# A helical minibinder against a bacterial response regulator

A loop tyrosine marks one end of the binding site on this bacterial response regulator. From there the surface runs past a loop bearing a proline and a phenylalanine to a helix with exposed hydrophobic side chains. All structures and outcomes here are computed predictions, and no binding has been measured.

Target sequence: MKKILVVEDDPVNQMILMDFLAANGYQTIAAASGPEGIEQFDKTGPDLCLVDVQLPRKNGFELVREIKSRGTSTPVLLMSAVYTDQDQSTRTVQLGTLADGYLTKPFDLVYLLAQVRQLLGEASG

Starting binder: SKLERLEAELKNARYLHSKYQVSLDQKLLKLKGLKEWKKSDGKHAARVQEIIDALKVSIEKVKVQVKKYKAEVEDLERQVEAERN

Computed backbone of the complex, before any changes:
């Protein structure tokens, strides 16, 4: 059973992602912040990380860089958005991150699952 | 200057309005997906309904934020126009 680390600070969003992925045959691991995300990554060794850009105290781009700095091949799927009057430097960081895939909000759950399966090498199903 | 301050505040208010609108759009799309999941998965239907109920509450909270920042944008737009005239 593949392990997915879900880094999301909104409790309802977290519950949706955790329960949906669990119902689709994955073991799910929750983190509500960047620091907790790193802690759980190191502790559990997940097969995929699903990371929200909008995290308290540390943004998701920094988390992706920290995960990748561990020399891991673990795919990271980043959930992001572009907002009106968003700082150009933020947009540049978003484009320059080492994430293995991007989900631009809004996206539906079926599309999320397809991207997860693709990154885990399960796309033929 | 006062105009420069107002324009910076307007830029920030527009950003926040956009942020909460995207959050609302995402939650509405998730709600649609949860309703479809509930119909297709009788085994999990009761749990999915609990999640639907929690999401509806979250949606109403986000709607309040969207309305708040939309009103703030409109107010700041009026102030900027007045300062320019």
């Amino acid at each position: 059973m593949k392990k997915i680390l879900v880094v999301e600070d909104d409790p309802v969003n977290q519950m949706i992602l955790m329960d949906f992925l669990a119902a689709n045959g994955y073991q799910t691991i929750a983190a509500a912040s960047g620091p907790e995300g790193i802690e759980q990554f190191d502790k559990t060794g997940p097969d995929l990380c699903l990371v929200d850009v909008q995290l308290p105290r540390k943004n998701g781009f920094e988390l992706v860089r920290e995960i990748k700095s561990r020399g891991t091949s673990t795919p990271v799927l980043l959930m992001s958005a572009v907002y009106t009057d968003q700082d150009q430097s933020t947009r540049t960081v978003q484009l320059g991150t080492l994430a293995d895939g991007y989900l631009t909000k809004p996206f539906d759950l079926v599309y999320l699952l397809a991207q997860v399966r693709q990154l885990l090498g399960e796309a033929s199903g | 200057s006062k105009l420069e301050r107002l324009e910076a505040e307007l830029k920030n208010a527009r950003y926040l309005h956009s942020k909460y609108q995207v959050s609302l759009d995402q939650k509405l799309l998730k709600l649609k997906g949860l309703k479809e999941w509930k119909k297709s998965d009788g085994k999990h239907a009761a749990r999915v309904q609990e999640i639907i109920d929690a999401l509806k509450v979250s949606i109403e909270k986000v709607k309040v934020q969207v309305k708040k920042y939309k009103a703030e944008v409109e107010d700041l737009e009026r102030q900027v126009e007045a300062e320019r005239n």

The binder's first helix runs from target Tyr83 along the Pro106 to Asp108 loop and on to Phe20. Its second helix lies against target Val12, Met15, Ile16 and Asp19. Each trial makes substitutions in the working design, the best so far, and is compared with it.

## The ends of the site

In trial 1, R14K+V22H+K61E scores far below the starting design. Binder Arg14 originally rests against target Asp85 and binder Val22 against target Tyr83, while Lys61 of the binder has no consistent partner. The variant cannot be placed reliably on the target. Histidine may fit poorly beside the tyrosine, but its effect is not isolated.

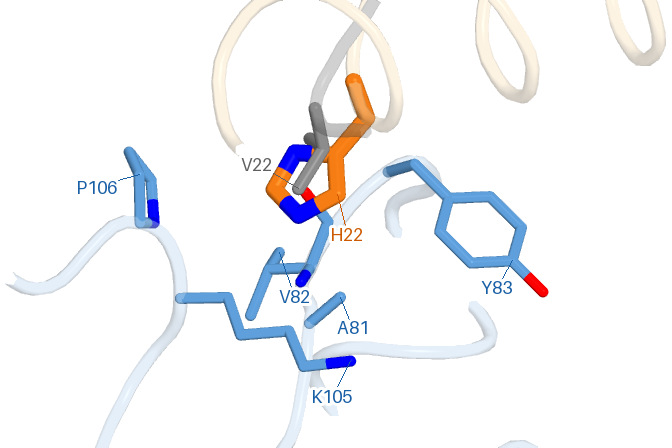
V22H near target Ala81, Tyr83 and Lys105, with the old side chain gray, the new one orange and target residues blue. Here and below, any dashes link polar atoms that lie close in one sampled model; the description keeps to bonds found in a majority of the models.

Trial 2 makes H44R+V48I, and predicted affinity rises. Binder His44 only grazes target Ala23, whereas the longer arginine settles against it. Position 48 makes no lasting target contact with either side chain. Extra reach is a plausible explanation, though the isoleucine could contribute within the binder. Both substitutions are carried forward.

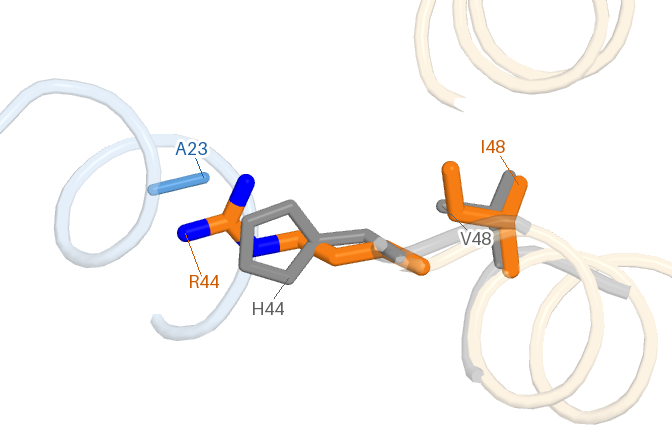
H44R+V48I, shown with target Ala23.

## The polar contacts at target Asp10 and Asp19

K27R+R47W, in trial 3, is predicted to diminish binding sharply. In the working design, binder Lys27 forms a salt bridge with target Asp10 and a hydrogen bond to Asn13, while binder Arg47 lies along target Met15 and pairs with Asp19. No dependable placement emerges for the variant. Tryptophan cannot form a salt bridge, and arginine presents its charge differently from lysine, so either could be responsible.

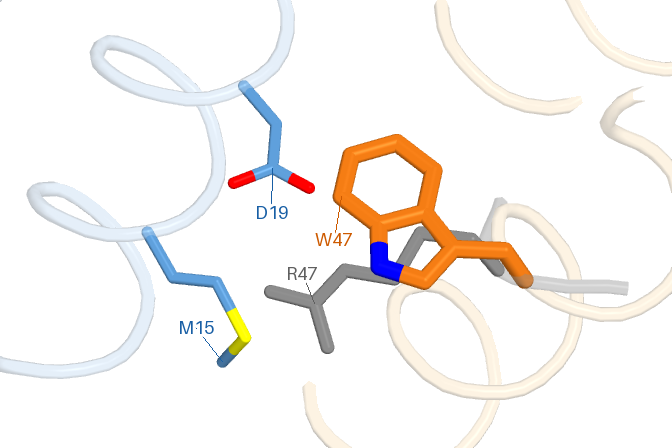
R47W beside target Met15 and Asp19, with the variant laid onto the earlier design's pose.

With Q26R+K27Q in trial 4, predicted affinity falls steeply. Binder Gln26 normally sits against target Pro106 and Phe107 and hydrogen-bonds to the latter's backbone. The new complex is too uncertain to read, but a neutral glutamine at 27 cannot preserve the charge pair with target Asp10, and arginine at 26 may overreach the backbone site.

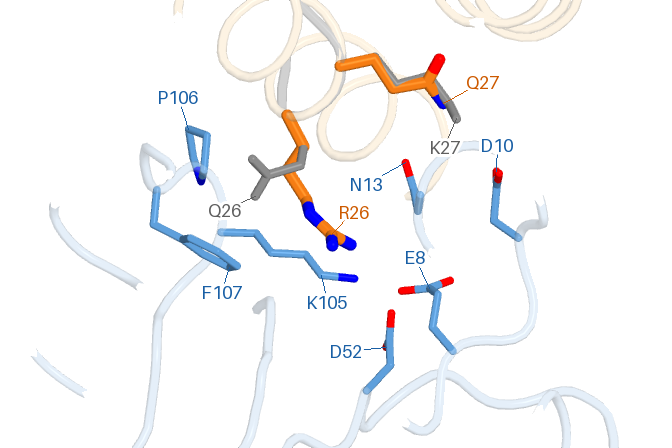
Q26R+K27Q overlaid on the earlier design's pose, near target Asp10, Asn13, Pro106 and Phe107.

## Around target Phe107 and Ile16

Trial 5, L29F+L55M, scores far below the working design. Binder Phe29 keeps target Pro106 and Phe107 but loses Asp108, and binder Met55 keeps target Val12 but loses Ile16. Farther away, binder Tyr15 and Lys19 leave target Tyr83, which suggests that replacing these leucines disturbs the seating of the whole binder.

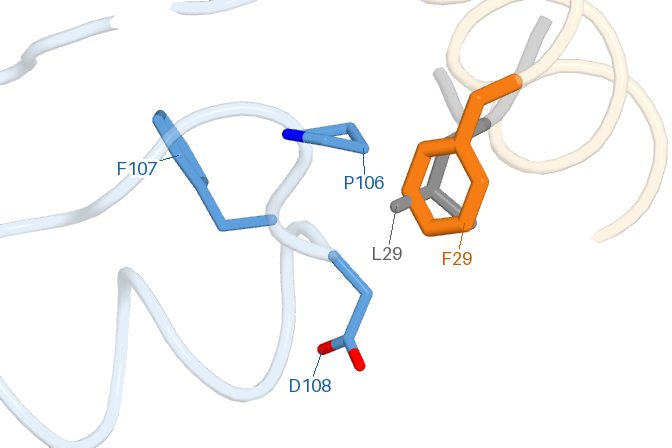
L29F beside target Pro106, Phe107 and Asp108.

In trial 6, K30R+K43A is predicted to boost binding. Binder Lys30 touches target Ile16 and hydrogen-bonds to Asn13. Arginine retains Ile16, extends to target Phe107 and Leu109, and bonds to the Phe107 backbone instead, although binder Gln26 loses its packing there. Position 43 stays off the target, so the broader contact at 30 is the likelier cause. The pair joins the working design.

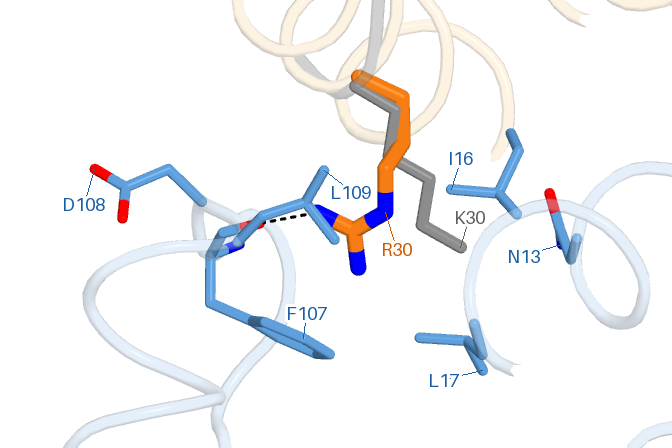
K30R among target Asn13, Ile16, Phe107 and Leu109.

Trial 7 brings Q26G+L55I, and predicted affinity falls a long way. Glycine gives up the hydrogen bond to the target's Phe107 backbone and hardly reaches Pro106; it also tends to destabilize helices. Binder Ile55 holds target Val12 but loses Ile16, and binder Lys27 loses its bond to target Asn13. Both helices shed contacts, so the cost cannot be assigned to one substitution.

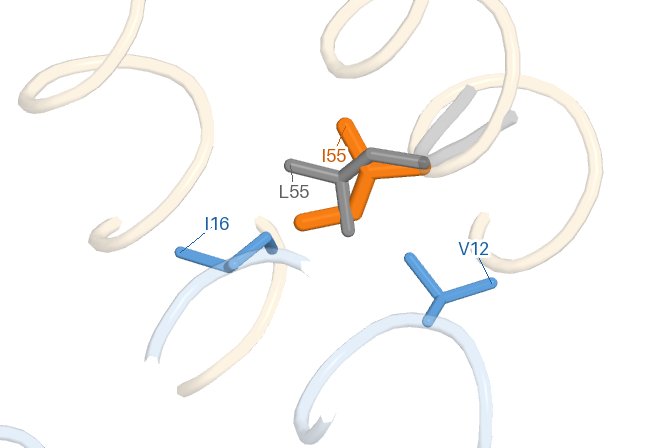
L55I opposite target Val12 and Ile16.

## Target Tyr83 and the helix from Val12 to Ala23

Y15R+K27N+R47H scores below the working design in trial 8. Binder Tyr15 lies against target Tyr83 and hydrogen-bonds to Gln54, and arginine maintains neither contact. Binder Asn27 merely brushes target Asn13, with no salt bridge to Asp10, and binder His47 offers target Asp19 a hydrogen bond in place of a charge pair. Any of these losses could matter.

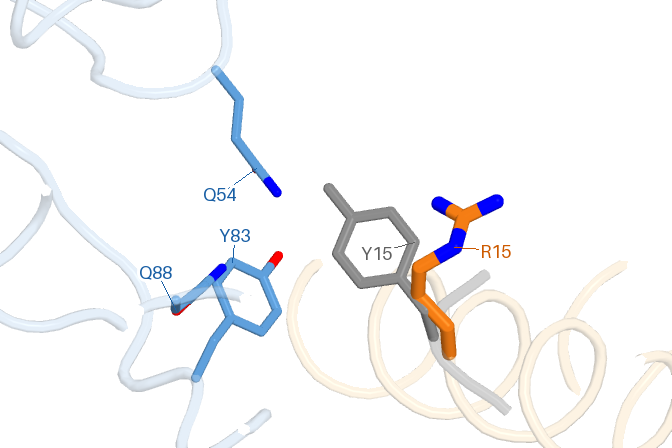
Y15R near target Gln54, Tyr83 and Gln88.

For K19Q+R44E, trial 9, there is a large fall in predicted affinity. Binder Lys19 and Arg44 ordinarily lean on target Tyr83 and Ala23 respectively, and the variant has no trustworthy bound arrangement. Both substitutions make the binder more negative, which may suit this aspartate-bearing surface poorly.

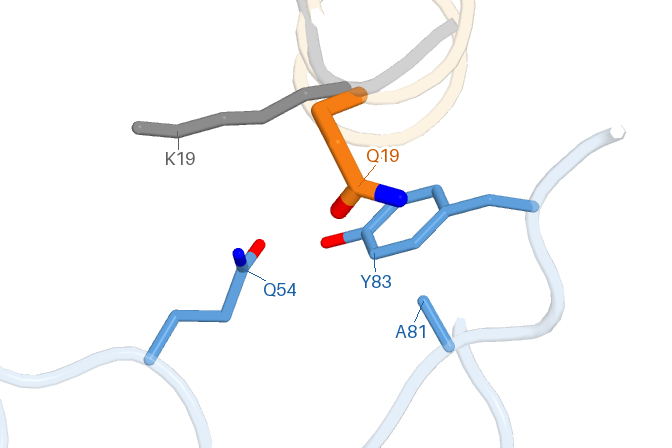
K19Q near target Gln54, Ala81 and Tyr83, superimposed on the earlier design's pose.

Trial 10, R44F+L55M, is predicted to diminish binding greatly. Binder Phe44 fails to hold the arginine's contact with target Ala23, while binder Met55 this time retains both target Val12 and Ile16. Hydrogen bonds from binder Lys27 to target Asn13 and from binder Arg30 to the target's Phe107 backbone disappear, so the cost may lie partly away from the substituted sites.

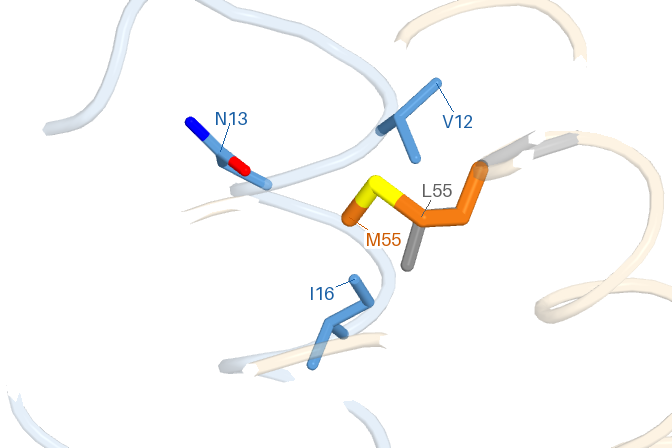
L55M beside target Val12, Asn13 and Ile16.

With Y15L+R47E in trial 11, predicted affinity falls. Binder Leu15 scarcely meets target Tyr83 and has no hydroxyl to offer Gln54. Binder Glu47 puts a negative charge next to target Asp19, where there was a salt bridge. Repulsion and the loss of aromatic contact are both reasonable explanations.

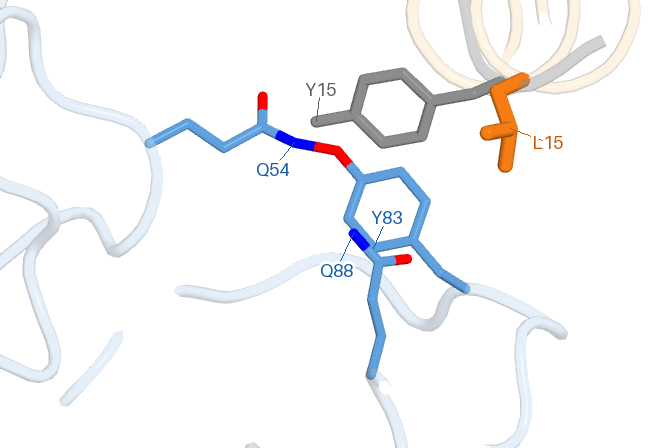
Y15L with target Gln54, Tyr83 and Gln88.

## The patch around target Leu109

In trial 12, R30F+G33E+A46P scores above the working design. Binder Phe30 forgoes the arginine's backbone hydrogen bond but nestles among target Asn13, Ile16, Phe107 and Leu109, a largely nonpolar setting suited to a ring. Where glycine had no steady partner, binder Glu33 contacts target Asp108 and Leu109 and hydrogen-bonds to the Leu109 backbone, despite the nearby negative charge of Asp108. Binder position 46 remains off the interface. All three are carried forward, with their individual contributions unresolved.

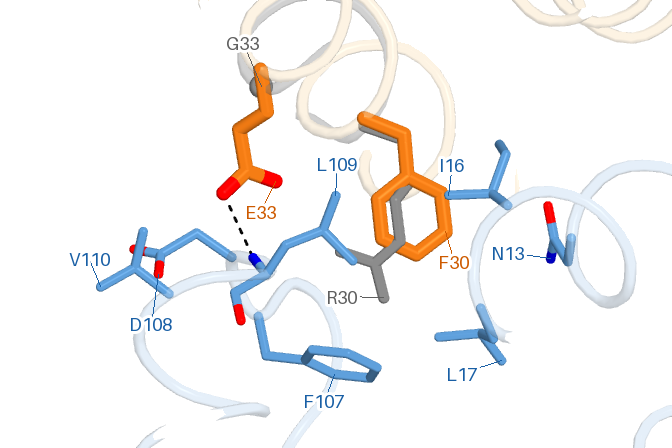
R30F+G33E among target Asn13, Ile16, Phe107, Asp108 and Leu109.

D25L+E33S leaves predicted affinity about level in trial 13. Binder Leu25 meets target Pro106 as the aspartate did. Binder Ser33 preserves the packing and backbone hydrogen bond at target Leu109 while dropping both the contact and the like-charge pairing with Asp108, changes that may offset each other. The working design stays as it is.

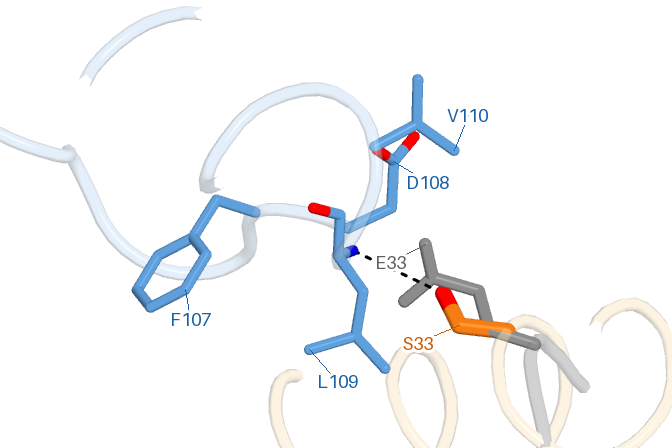
E33S beside target Phe107, Asp108, Leu109 and Val110.

## Along target Met15 and Thr84

Trial 14, A8S+A54L, scores about the same as the working design. Binder position 8 has no stable target contact either way. Binder Ala54 skims target Val12, and leucine reaches Met15 instead, but this added hydrophobic contact brings no evident gain, and the pair is not kept.

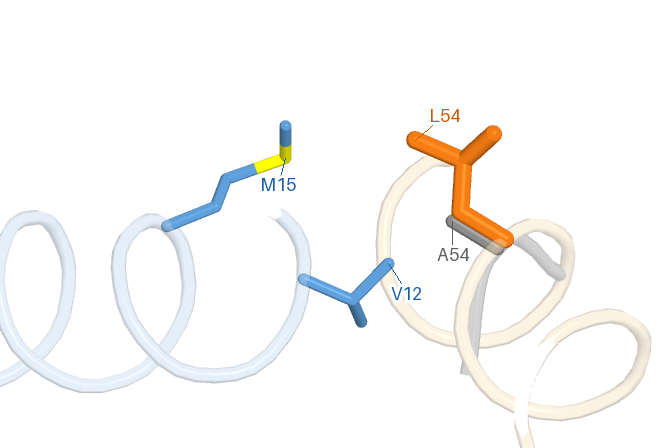
A54L near target Val12 and Met15.

In trial 15, S18E+S58N is predicted to leave binding essentially unchanged. Binder Glu18 stays against target Tyr83 and adds hydrogen bonds to the side chain and backbone of Thr84, while binder Asn58 touches target Val12 as serine did. The new bonds may only repay the cost of taking polar groups out of water. Neither substitution is adopted.

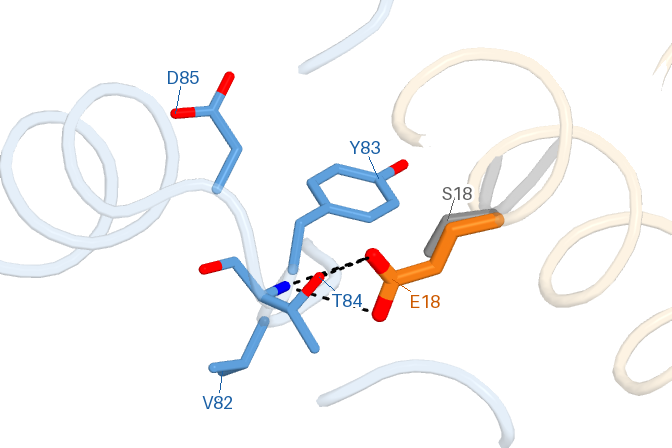
S18E beside target Tyr83, Thr84 and Asp85.

Trial 16 makes R44I+I51Y, and predicted affinity falls. Binder Ile44 loses target Ala23. Binder Ile51 spans target Met15, Ile16 and Asp19, whereas tyrosine gains a hydrogen bond to Asp19 but abandons Ile16. Binder Arg47 also comes off target Met15. The new bond apparently does not make up for the lost packing.

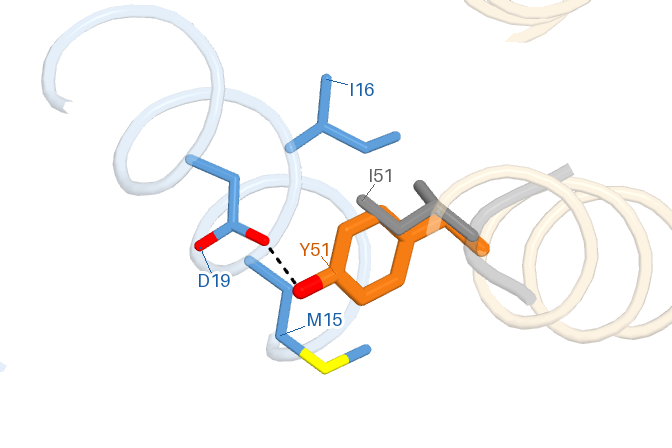
I51Y opposite target Met15, Ile16 and Asp19.

With A8S+A54G in trial 17, predicted affinity holds steady. Binder Ser8 again has no regular partner, and binder Gly54 is as marginal against target Val12 as alanine was. Together with trial 14, this suggests that position 54 tolerates quite different sizes. The working design is retained.

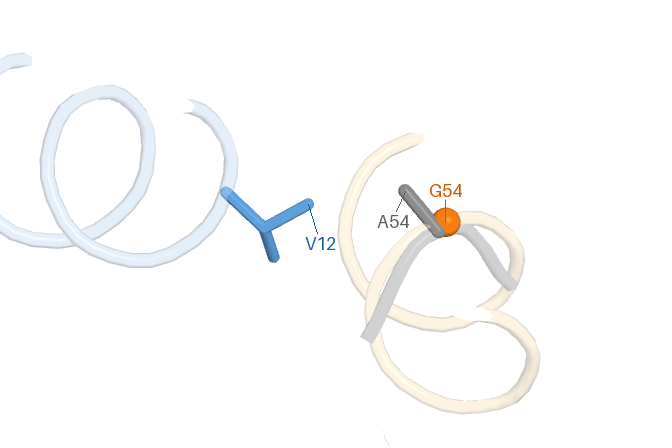
A54G near target Val12.

## Between target Ile16 and Phe20

E33F+L34M, in trial 18, scores roughly even with the working design. Binder Phe33 exchanges the backbone hydrogen bond at target Leu109 and the proximity to Asp108 for nonpolar contact with Phe20, while still touching Leu109. Binder Met34 covers target Ile16 as leucine did. The exchange appears balanced, and it is not carried forward.

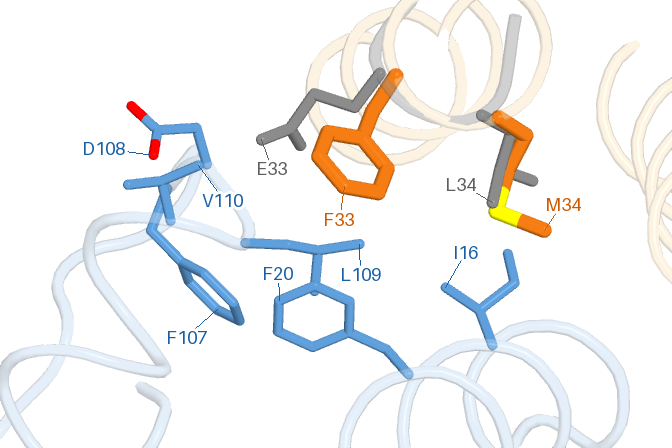
E33F+L34M among target Ile16, Phe20, Asp108 and Leu109.

Trial 19, L29F+L34R+I51R, is predicted to diminish binding. Binder Phe29 retains the target's Pro106 to Asp108 loop, both arginines touch target Ile16, and binder Arg51 gains a salt bridge to target Asp19. Binder Phe30, however, loses target Phe107 and picks up Leu17. The contacts alone do not settle the cause, though crowding charged groups around nonpolar Ile16 may be costly.

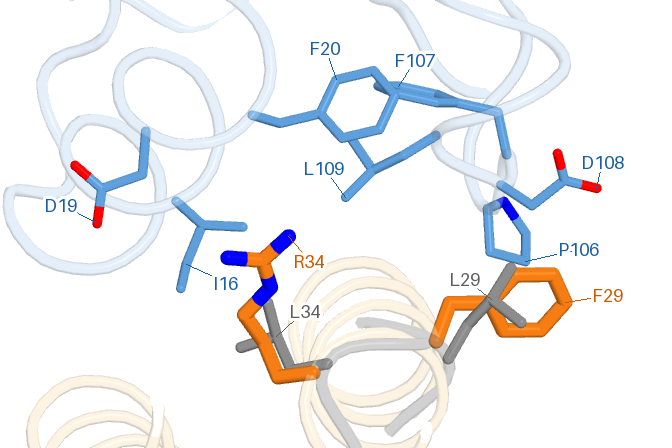
L29F+L34R near target Ile16, Phe20, Pro106, Phe107 and Asp108.

## The whole interface

The best design is the one from trial 12, which scores far above the start and has a confidently predicted interface. Relative to the starting sequence it carries K30F+G33E+K43A+H44R+A46P+V48I.

Final binder: SKLERLEAELKNARYLHSKYQVSLDQKLLFLKELKEWKKSDGARAPRIQEIIDALKVSIEKVKVQVKKYKAEVEDLERQVEAERN

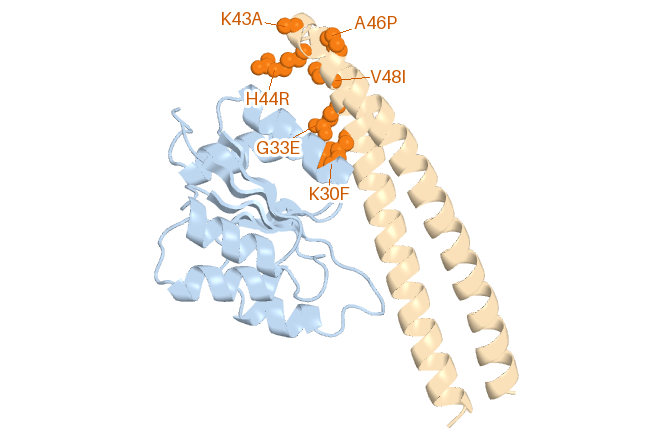
The final complex, with the target pale blue, the binder pale orange and side chains that differ from the start as orange spheres.

The predictions favor a binder that covers the nonpolar surface formed by target Ile16, Phe107 and Leu109. Binder position 30 reaches across it as arginine and then phenylalanine in successive improvements, each alongside other substitutions. Around it, the favored binder residues are the aliphatic Leu29, Leu34, Ile51 and Leu55, with methionine tolerated at 34. At 33, glutamate, serine and phenylalanine all reach target Leu109 in designs that score alike.

The favored polar contacts are binder Lys27 with target Asp10 and Asn13, binder Arg47 with target Asp19, and binder Gln26 with the target's Phe107 backbone. At the ends of the site, the predictions favor keeping binder Tyr15, Lys19 and Val22 around target Tyr83, and binder Arg44 against target Ala23. Binder Trp37 covers target Phe20, though no trial tests it.

Binder positions 8, 18, 25, 54 and 58 accept the substitutions tried, without gain. Since every trial combines substitutions, the cautions are inferences: the predictions favor avoiding loss of either salt bridge, acidic residues at binder positions 44 and 47, reshaping of binder Leu29 and Leu55, and charged or bulky polar groups at 34 and 51, even when they offer a new bond to the target.